# Substitutions in an antibody Fv against a murein L,D-transpeptidase family protein

The target was a murein L,D-transpeptidase catalytic domain family protein from Pseudomonadota.

Target (residues unprefixed): MSLSARLSALAPDADPRVIDLAVKARECAISSGDATGQGERLAVIDYSMPSSRKRLWVFDLRNPRVLYTEYVAHGQGSGDNYARAFSNRDGSHQTSLGLFRTAEVYNGNNGYSLRMDGLEPGVNDNARSRAIVMHGAKYVDPSLVPKMGRIGRSHGCPAVRAEVAREIIDTLRGGQFVFSYYPDSRWLQSSRLLACPTRAGSRVVATR

Starting Fv (heavy H:, light L:, each numbered sequentially): VH: EVQLQESGPSLVKPSQTLSLTCSVTGDSIIYDDWSWIRKFPGNKLEYMGYIYHDESTYYHPSLKSRISITRDTSKNQYYLQLNSVTTEDTATYYCARSDLDYWGQGTSVTVSS VL: DIVLTQSPATLSVTPGDSVSLSCRASQSIDDMLHWYQQKSHESPRLLIKYANELLSGIPSRFSGSGSGTDFTLSINSVETEDFGMYFCQQSFDESYTFGGGTKLEIK

Structure prediction before any mutation:
């Protein structure tokens, strides 16, 4: 059974196609040399799902299992309960799609925060300069749904429930992967990591 | 049901500071952005800016040197302060939720000596 | 700034007519275009978001279309309650620019 099939069986509420894309993007990034190290934790966010449902899965890939199934906010420029628009543009307040490699943690204006580097030029590679980080936020609160029809929204950061933020961030810190999905036809058709060029550095990187 | 209500002076003298209050019921201002918009004589609408949950703000560049948006979460209110007003600031002022889906009734402000 | 140009400035019609109002953006704004109605002495009322999504409670005679730079609000069989100002507004960037408006008035 492939890794994608194993992860899908462990996360039955996740779309198997989204998990398959996330796994393939990670494999491509490692084999092409776009990411160093083997990153054994993978977060998958399905932004095609409403913010009022759990749409973040954090997997352990070594001993495949789901470590977290959680809510995650999108940027307010991306939409209301359903995100509809995404960009790499500073000031948009929009979420970015694609594969990220996680990096260091720090304490900033949003508290304990996980920096991420976008691995897809033109799609998410402004993440660091835009200060797009994973962080906890009180507005990521499912009890808001009856009042507002959604949870709160960020200015583009993937924000998680304050109660679990530190645990999730510690699980994902240091060279792991986050994959943010939406069925955007332009991204799906043009993403190098999703298509993985046949002769890109993927074969060269296999022994690193 | 979300409701917004503006309050403040209807007449302000040139060079003074315009101060307005938006009172919100049926929602909490602790989440999302909360906006100020104005409509000039002649039906021109201008987006002025917003305040976000962490008290960060956006201000339209033409107003950036004169505008301040603040809030008091304990009262569920947010505020507009516009310094050094001129007769060109005569307008109807609206508060609105971030998606501009709920608006206050508007308050008419005249700047004249 | 992104400029939204609405035309015509005034549209005089008889109830029962069908009309189209134009909004043109100075650059592509994808579908991030919204339509508002404002009657005399009232606040703006959101009718359509994201170019073509009719809000709950808005009569089905209203519809929106377009993407990129050219957008249209259509009213099929105008009713007397529809007279007033119509504005487009973009949310593509934080300037949240409004169009100059179209006045729909009785002929």
């Amino acid at each position: 059974m492939s890794l994608s099939a194993r992860l899908s069986a462990l996360a039955p509420d996740a779309d198997p196609r989204v998990i398959d894309l996330a796994v393939k993007a990670r494999e491509c990034a490692i084999s092409s040399g776009d990411a160093t190290g083997q990153g054994e934790r993978l977060a998958v966010i399905d932004y095609s799902m409403p913010s009022s449902r759990k749409r973040l899965w954090v997997f352990d890939l070594r001993n495949p299992r789901v470590l977290y199934t959680e809510y995650v906010a999108h940027g307010q420029g991306s939409g209301d309960n359903y995100a509809r628009a995404f960009s790499n543009r500073d000031g948009s307040h929009q979420t970015s799609l694609g594969l990220f490699r996680t990096a260091e943690v720090y304490n900033g204006n949003n508290g304990y925060s996980l920096r991420m580097d976008g691995l897809e030029p033109g799609v998410n590679d402004n993440a660091r300069s835009r200060a797009i980080v994973m962080h906890g936020a009180k507005y990521v609160d499912p009890s808001l749904v009856p009042k507002m029809g959604r949870i709160g929204r960020s200015h583009g950061c993937p924000a998680v429930r304050a109660e679990v933020a530190r645990e999730i961030i510690d699980t994902l810190r240091g060279g792991q992967f986050v994959f943010s999905y939406y069925p955007d036809s332009r991204w799906l058709q043009s993403s190098r990591l999703l298509a993985c060029p046949t002769r890109a550095g993927s074969r060269v990187v296999a022994t690193r | 049901e979300v409701q917004l209500q503006e309050s403040g002076p209807s007449l302000v003298k040139p060079s003074q500071t315009l101060s307005l209050t938006c009172s919100v019921t049926g929602d909490s201002i602790i989440y999302d952005d909360w906006s100020w918009i104005r409509k000039f004589p002649g039906n021109k609408l201008e987006y002025m800016g917003y305040i976000y949950h962490d008290e960060s703000t956006y201000y339209h560049p033409s107003l950036k040197s004169r505008i301040s948006i603040t809030r008091d979460t304990s009262k569920n209110q947010y505020y507009l302060q516009l310094n050094s007003v001129t007769t060109e600031d005569t307008a109807t002022y609206y508060c609105a939720r971030s998606d501009l889906d709920y608006w206050g009734q508007g308050t008419s402000v005249t700047v004249s000596s | 700034d992104i400029v939204l140009t609405q035309s015509p400035a005034t549209l005089s019609v008889t109830p029962g007519d069908s009309v189209s109002l134009s909004c043109r953006a100075s650059q592509s704004i994808d579908d991030m275009l919204h339509w508002y109605q404002q009657k005399s002495h009232e606040s703006p009322r959101l009718l359509i978001k994201y170019a073509n999504e009719l809000l709950s409670g808005i009569p089905s005679r209203f519809s929106g279309s377009g993407s990129g730079t050219d957008f249209t609000l259509s009213i099929n069989s105008v009713e007397t309650e529809d007279f007033g100002m119509y504005f487009c507004q973009q949310s593509f960037d934080e300037s949240y620019t409004f169009g100059g408006g179209t006045k729909l008035e009785i002929k």

All structures and binding outcomes here were predictions, with no measurements behind them.

1. Checked H:D32S + L:Y50F in silico; it looked like a large downgrade from the starting design, which remained the parent. H:D32 had formed salt bridges with target R150 and R153, and L:Y50 had rested against R84. The variant could not be placed reliably on the target. Removing a negative charge beside the arginines was a plausible cause, but this step could not separate it from the loss of the tyrosine hydroxyl.

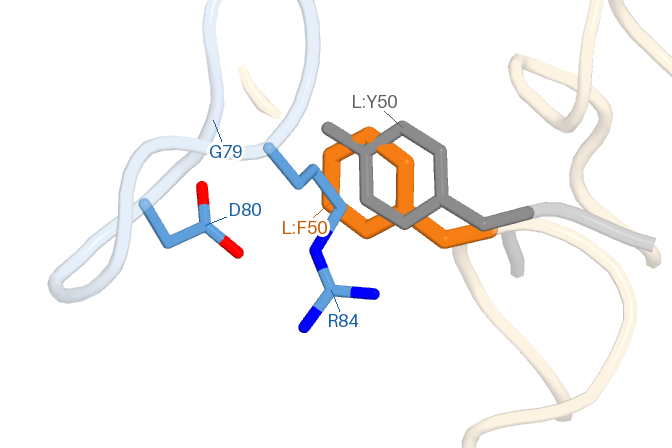
L:Y50F near G79, D80 and R84, with the old side chain in gray, the new one in orange and target residues in blue. Only one of the repeated predictions is pictured each time, with dashes for its possible hydrogen bonds; the description keeps to bonds found in a majority of the models.

2. H:Y50R + H:Y52R, compared with the parent, was predicted to reduce affinity sharply and was dropped. H:Y50 had hydrogen-bonded to H93 and lain against H93 and H155, while H:Y52 had contacted S154 and H155 and bonded to the R153 backbone. No dependable complex emerged for the variant. The arginines probably sacrificed ring packing while bringing positive charge toward an already basic patch.

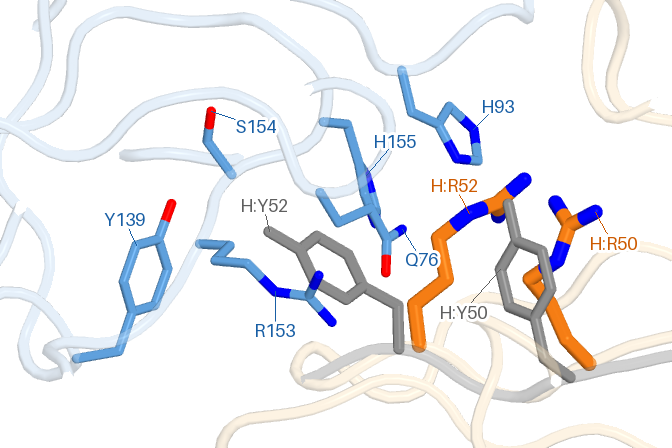
H:Y50R and H:Y52R with H93, R153, S154 and H155.

3. H:Y52F + L:I29V + L:E94Q produced much tighter predicted binding and became the new parent. Lacking the hydroxyl, H:F52 gave up the bond to the R153 backbone, but it kept S154 and H155 and added packing against Q76. L:Q94 only grazed G91 and H93, whereas the glutamate had bonded to H93. Neither L:I29 nor L:V29 had a steady target contact.

Elsewhere, H:D27 gained contact with K147, H:Y31 with K138 and H:D32 with M148. The H:D32 salt bridge to R153, the H:D33 bond to H155 and the L:F92 packing against R89 were lost. The heavy-chain loops may have seated better, though no single substitution could be credited.

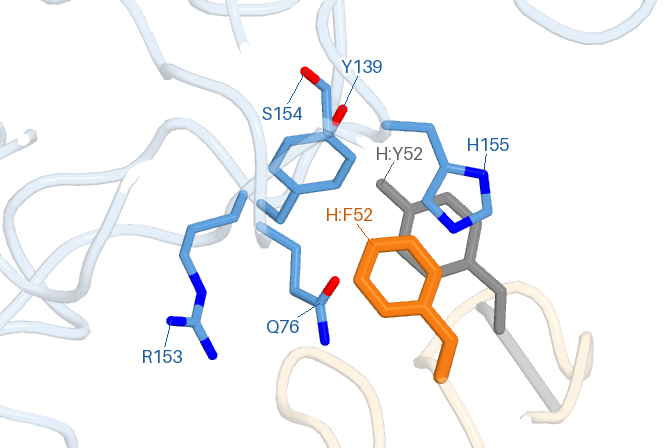
H:Y52F among Q76, R153, S154 and H155.

4. Bottom line on L:Y50K: much poorer predicted binding, so the parent stood. The tyrosine had lain across D80 and R84 and hydrogen-bonded to the D80 backbone. The lysine variant found no convincing bound arrangement. Although lysine might in principle pair with D80, it lacked the flat ring and would have put positive charge near R84, either of which could have explained the loss.

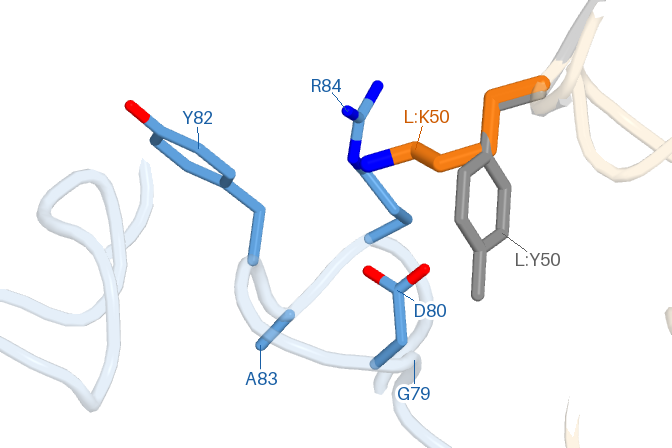
L:Y50K, overlaid on the parent's pose, near G79, D80 and R84.

5. The H:Y31N mutant was expected to bind far less avidly than the parent and was discarded. The tyrosine had spanned K138, Y139 and L144, whereas asparagine reached only L144. A salt bridge from H:D33 to R153 also disappeared. This patch appeared to need a broad, largely nonpolar surface that a short amide could not supply.

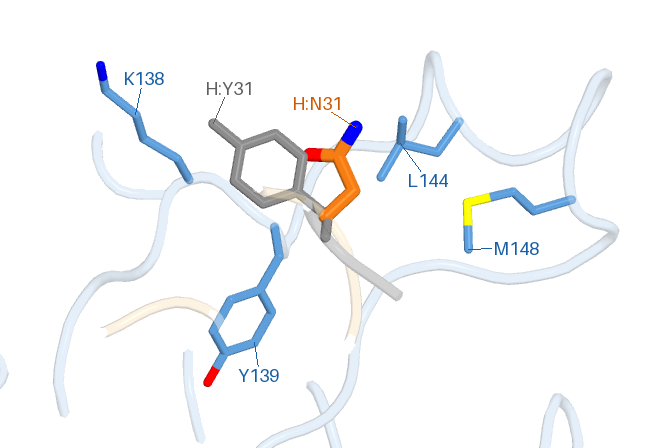
H:Y31N beside K138, Y139, L144 and M148.

6. Checked H:H53D + L:D31E + L:F92L in silico; it looked like a downgrade and was not kept. H:D53 still met Y139 but lacked the histidine's hydrogen bond to the R153 backbone. L:E31 lost the aspartate's salt bridge to R84 despite keeping its charge, and L:L92, like the phenylalanine, made only marginal contact. The packing against K138, K147 and M148 gained in step 3 also went. Together these losses seemed to outweigh renewed heavy-chain contacts with R153, H155 and H93.

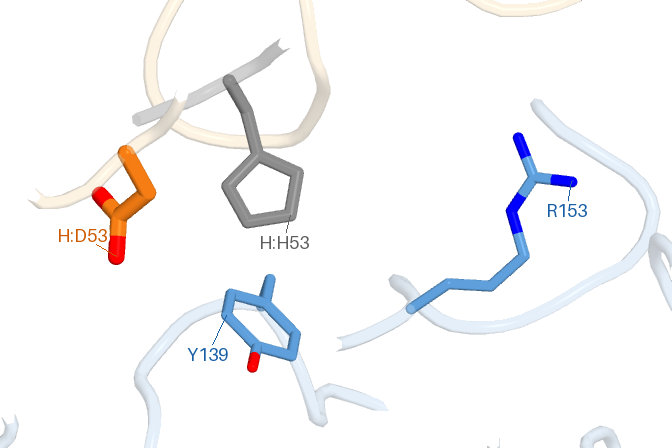
H:H53D next to Y139 and R153.

7. H:S28T + L:F92N, compared with the parent, was predicted to enhance affinity and was carried forward. Where L:F92 had merely brushed target Q94, L:N92 made a hydrogen bond to it, along with backbone hydrogen bonds involving R89 and Q94. Neither H:S28 nor H:T28 engaged the target steadily. H:D32 regained its salt bridge to R153, and H:D27 lost contact with K147. A small amide suiting this polar loop was the likeliest explanation, although it was never tested alone.

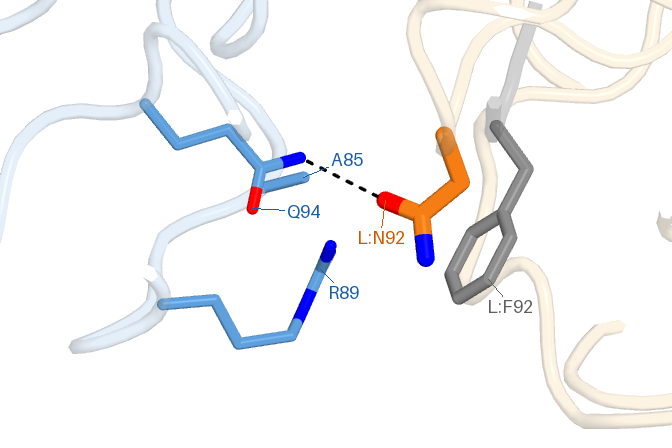
L:F92N with target A85, R89 and Q94.

8. H:D32Q + H:F52N produced much looser modelled binding than the new parent and was set aside. H:Q32 replaced salt bridges to R150 and R153 with a hydrogen bond to R150. H:N52 retained H155 but no longer reached Q76 or S154, and H:S98 lost its bond to R153. Both charge pairing and ring packing had diminished, and either could have driven the result.

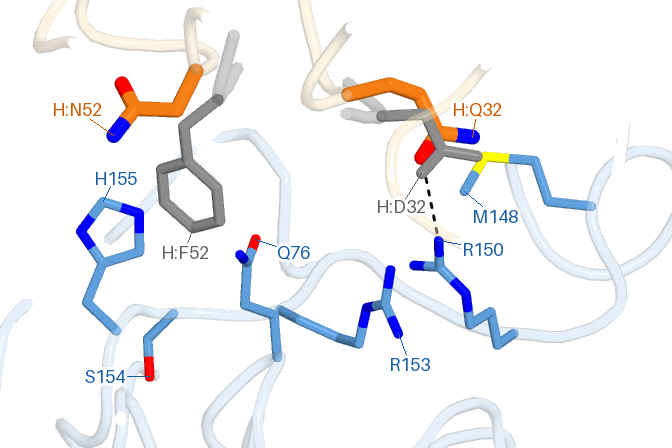
H:D32Q and H:F52N with Q76, R150, R153, S154 and H155.

9. Bottom line on H:D33L + H:F52V: far poorer computed binding, and no change of parent. H:L33 leaned on Q76 in place of the aspartate's salt bridge to R153. H:V52 scarcely reached H155, where phenylalanine had covered Q76, S154 and H155. The binder also shifted on the target, suggesting that one or both of the replaced residues had helped fix its orientation.

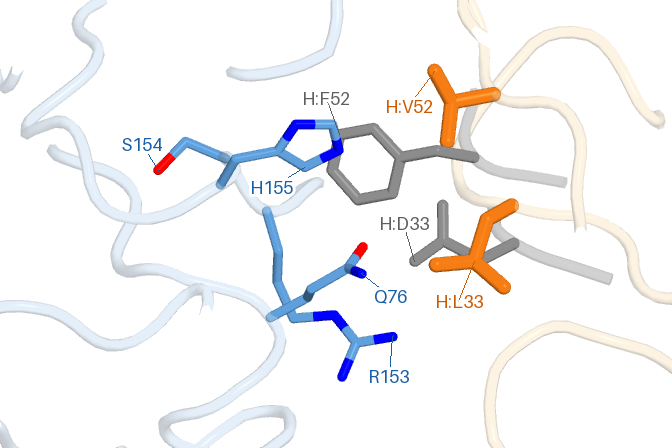
H:D33L and H:F52V near Q76, R153, S154 and H155.

10. The H:F52R + H:D54N + L:K49Y mutant was expected to bind much less avidly than the parent and was rejected. It yielded no trustworthy complex from which to read new contacts. The substitutions removed the ring against Q76, S154 and H155, the L:K49 salt bridge to D80, and an aspartate that had only skimmed H155. As in step 2, an arginine at H:52 accompanied a large loss, but again alongside other changes.

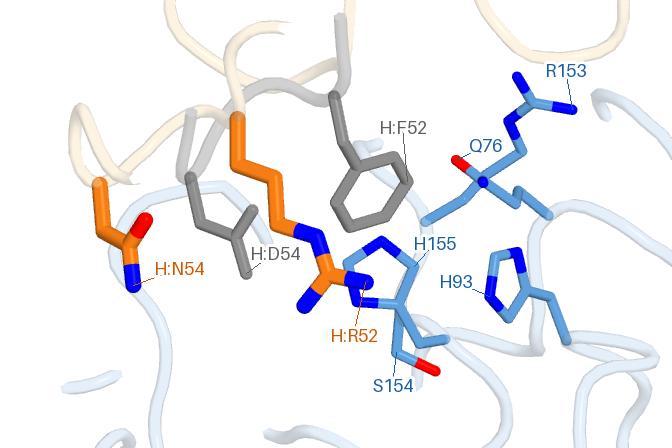
H:F52R and H:D54N with Q76, H93, R153, S154 and H155.

11. Checked L:S91T in silico; it looked like a wash, and the parent kept its serine. Both side chains made only glancing contact with G77. The extra methyl group was apparently tolerated without finding anything useful to engage.

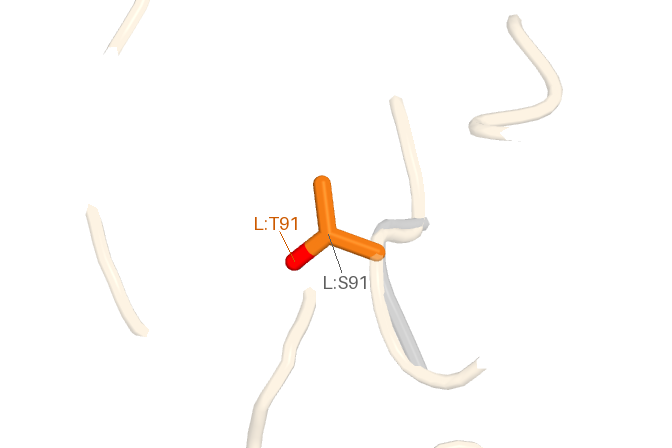
L:S91T, with no target residue near enough to be drawn.

12. H:D99S + L:Y50R + L:Y96T, compared with the parent, was predicted to reduce affinity greatly and was dropped. H:D99 had sat near the like charge of D80 but had also paired with R153. L:Y50 had covered G79, D80 and R84 and bonded to the D80 backbone, while L:Y96 had bonded to Q76. The variant's placement was too uncertain to interpret. Any relief of repulsion from D80 was presumably outweighed, and step 4 had already shown a basic residue faring badly at L:50.

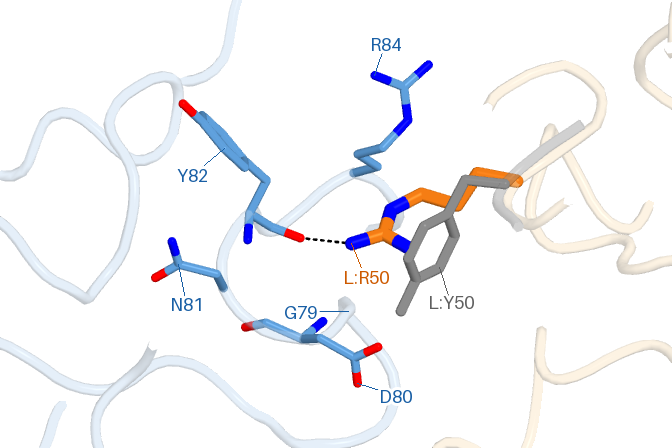
L:Y50R beside G79, D80, N81, Y82 and R84.

13. H:F52I in the binder produced much looser predicted binding than the parent and was not retained. Isoleucine held on to H155 but lost Q76 and S154. H:Y50 also lost its hydrogen bond to H93, and L:Y50 its packing against D80. This step isolated the position and suggested that hydrophobicity alone was insufficient: the site seemed to need the reach and flat face of a ring, consistent with the losses in variants carrying asparagine, valine or arginine.

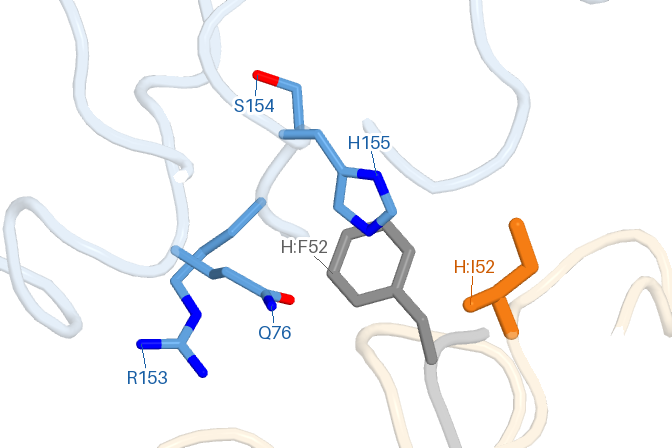
H:F52I among Q76, R153, S154 and H155.

14. Bottom line on H:D32Q + H:D33Q + L:Y96S: much poorer modelled binding, leaving the parent in place. The aspartates' salt bridges to R150 and R153 vanished, with H:Q32 only brushing M148 and R150 and H:Q33 bonding to Q76. L:S96 lost the tyrosine's bond to Q76, and H:S98 let go of R153. A new salt bridge from H:D27 to K147 did not compensate. Neutral amides seemed poor stand-ins for the acids, though the light-chain substitution may have contributed.

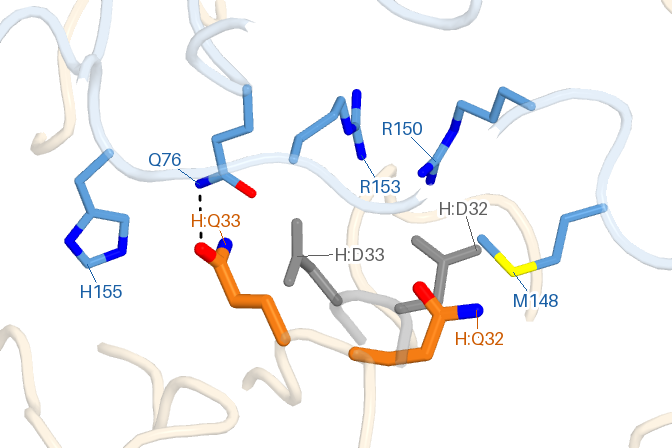
H:D32Q and H:D33Q with Q76, M148, R150 and R153.

15. The L:A51V mutant was expected to bind more avidly than the parent and replaced it. Neither alanine nor valine had a steady target contact, and the only contact change was loss of the H:D32 salt bridge to R153. The contacts therefore did not explain the gain. An indirect effect on the loop carrying L:Y50 was possible but unproven.

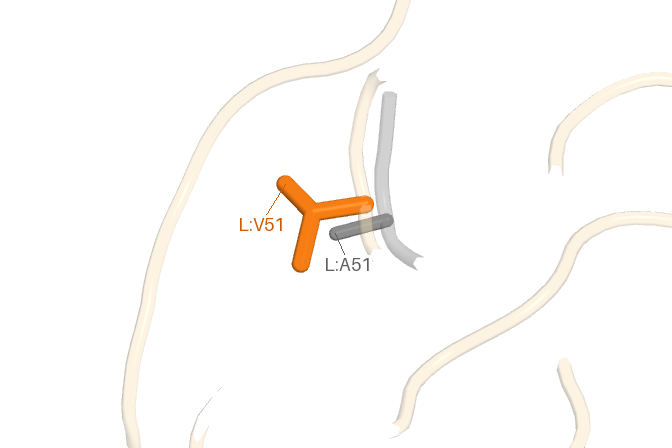
L:A51V, with no target residue within drawing distance.

16. Checked L:D30Y + L:N92I + L:Y96R in silico; it looked like a large downgrade and was discarded. L:Y30 gave up a salt bridge to R186, and L:I92 lost the hydrogen bonds to R89 and Q94, each keeping only faint contacts. L:R96 traded the bond to Q76 for a positive charge close to R153. H:H53 and H:S98 lost their bonds to R153, although new heavy-chain polar contacts formed with Q76, R150 and R153. Repulsion and lost light-chain bonds probably both contributed.

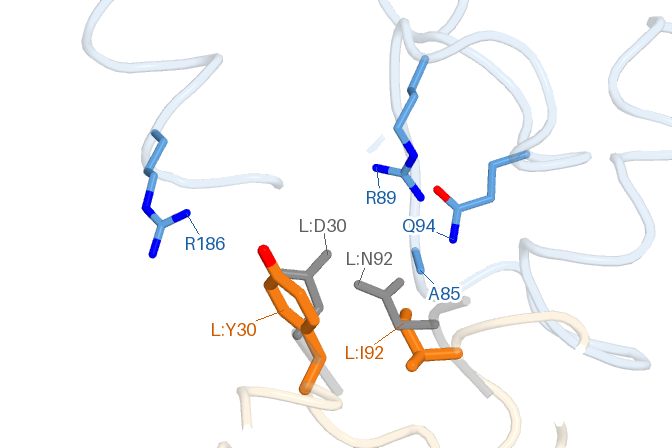
L:D30Y and L:N92I with target A85, R89, Q94 and R186.

The best design overall came from step 15 and carried H:S28T + H:Y52F + L:I29V + L:A51V + L:F92N + L:E94Q. It was predicted to bind far better than the start, with a confidently modelled interface.

Final Fv: VH: EVQLQESGPSLVKPSQTLSLTCSVTGDTIIYDDWSWIRKFPGNKLEYMGYIFHDESTYYHPSLKSRISITRDTSKNQYYLQLNSVTTEDTATYYCARSDLDYWGQGTSVTVSS VL: DIVLTQSPATLSVTPGDSVSLSCRASQSVDDMLHWYQQKSHESPRLLIKYVNELLSGIPSRFSGSGSGTDFTLSINSVETEDFGMYFCQQSNDQSYTFGGGTKLEIK

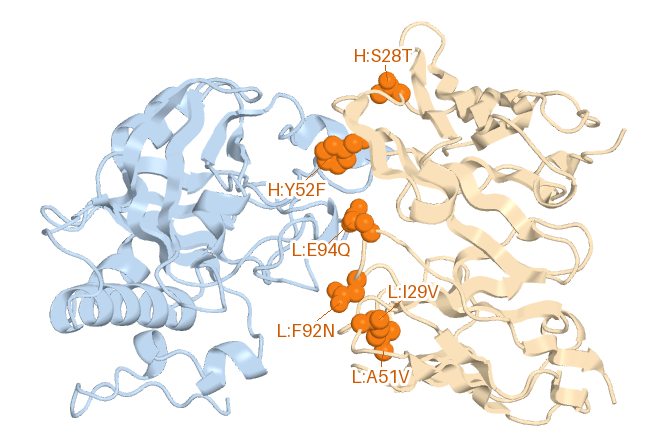
The whole final complex, with the target in pale blue, the binder in pale orange and side chains that differ from the start as orange spheres.

Against this target, the predictions favored acidic side chains facing the arginines. In the final model H:D32 paired with R150, H:D33 with R153 and H:D99 with both, supported by hydrogen bonds from H:S98 to R153 and from H:H53 to its backbone. On the light chain, L:D30 paired with R186, L:E53 with R84, and the basic L:K49 with D80. None of these charges was tested alone.

The evidence for aromatic rings was more direct, since single substitutions at H:31, H:52 and L:50 each caused large predicted losses. The favored residues were tyrosine at H:31 against K138, Y139 and L144, phenylalanine at H:52 against Q76, S154 and H155, and tyrosine at L:50 across G79, D80 and R84. The polar surface around Q76, R89, H93 and Q94 was best served by neutral hydrogen-bonding residues: H:Y50, L:N92, L:Q94 and L:Y96. Valine was preferred to alanine at L:51, despite having no steady target contact.

The predictions argued against replacing those rings with smaller or basic side chains, neutralizing the acids that faced R150 and R153, and adding positive charge near R84 or R153.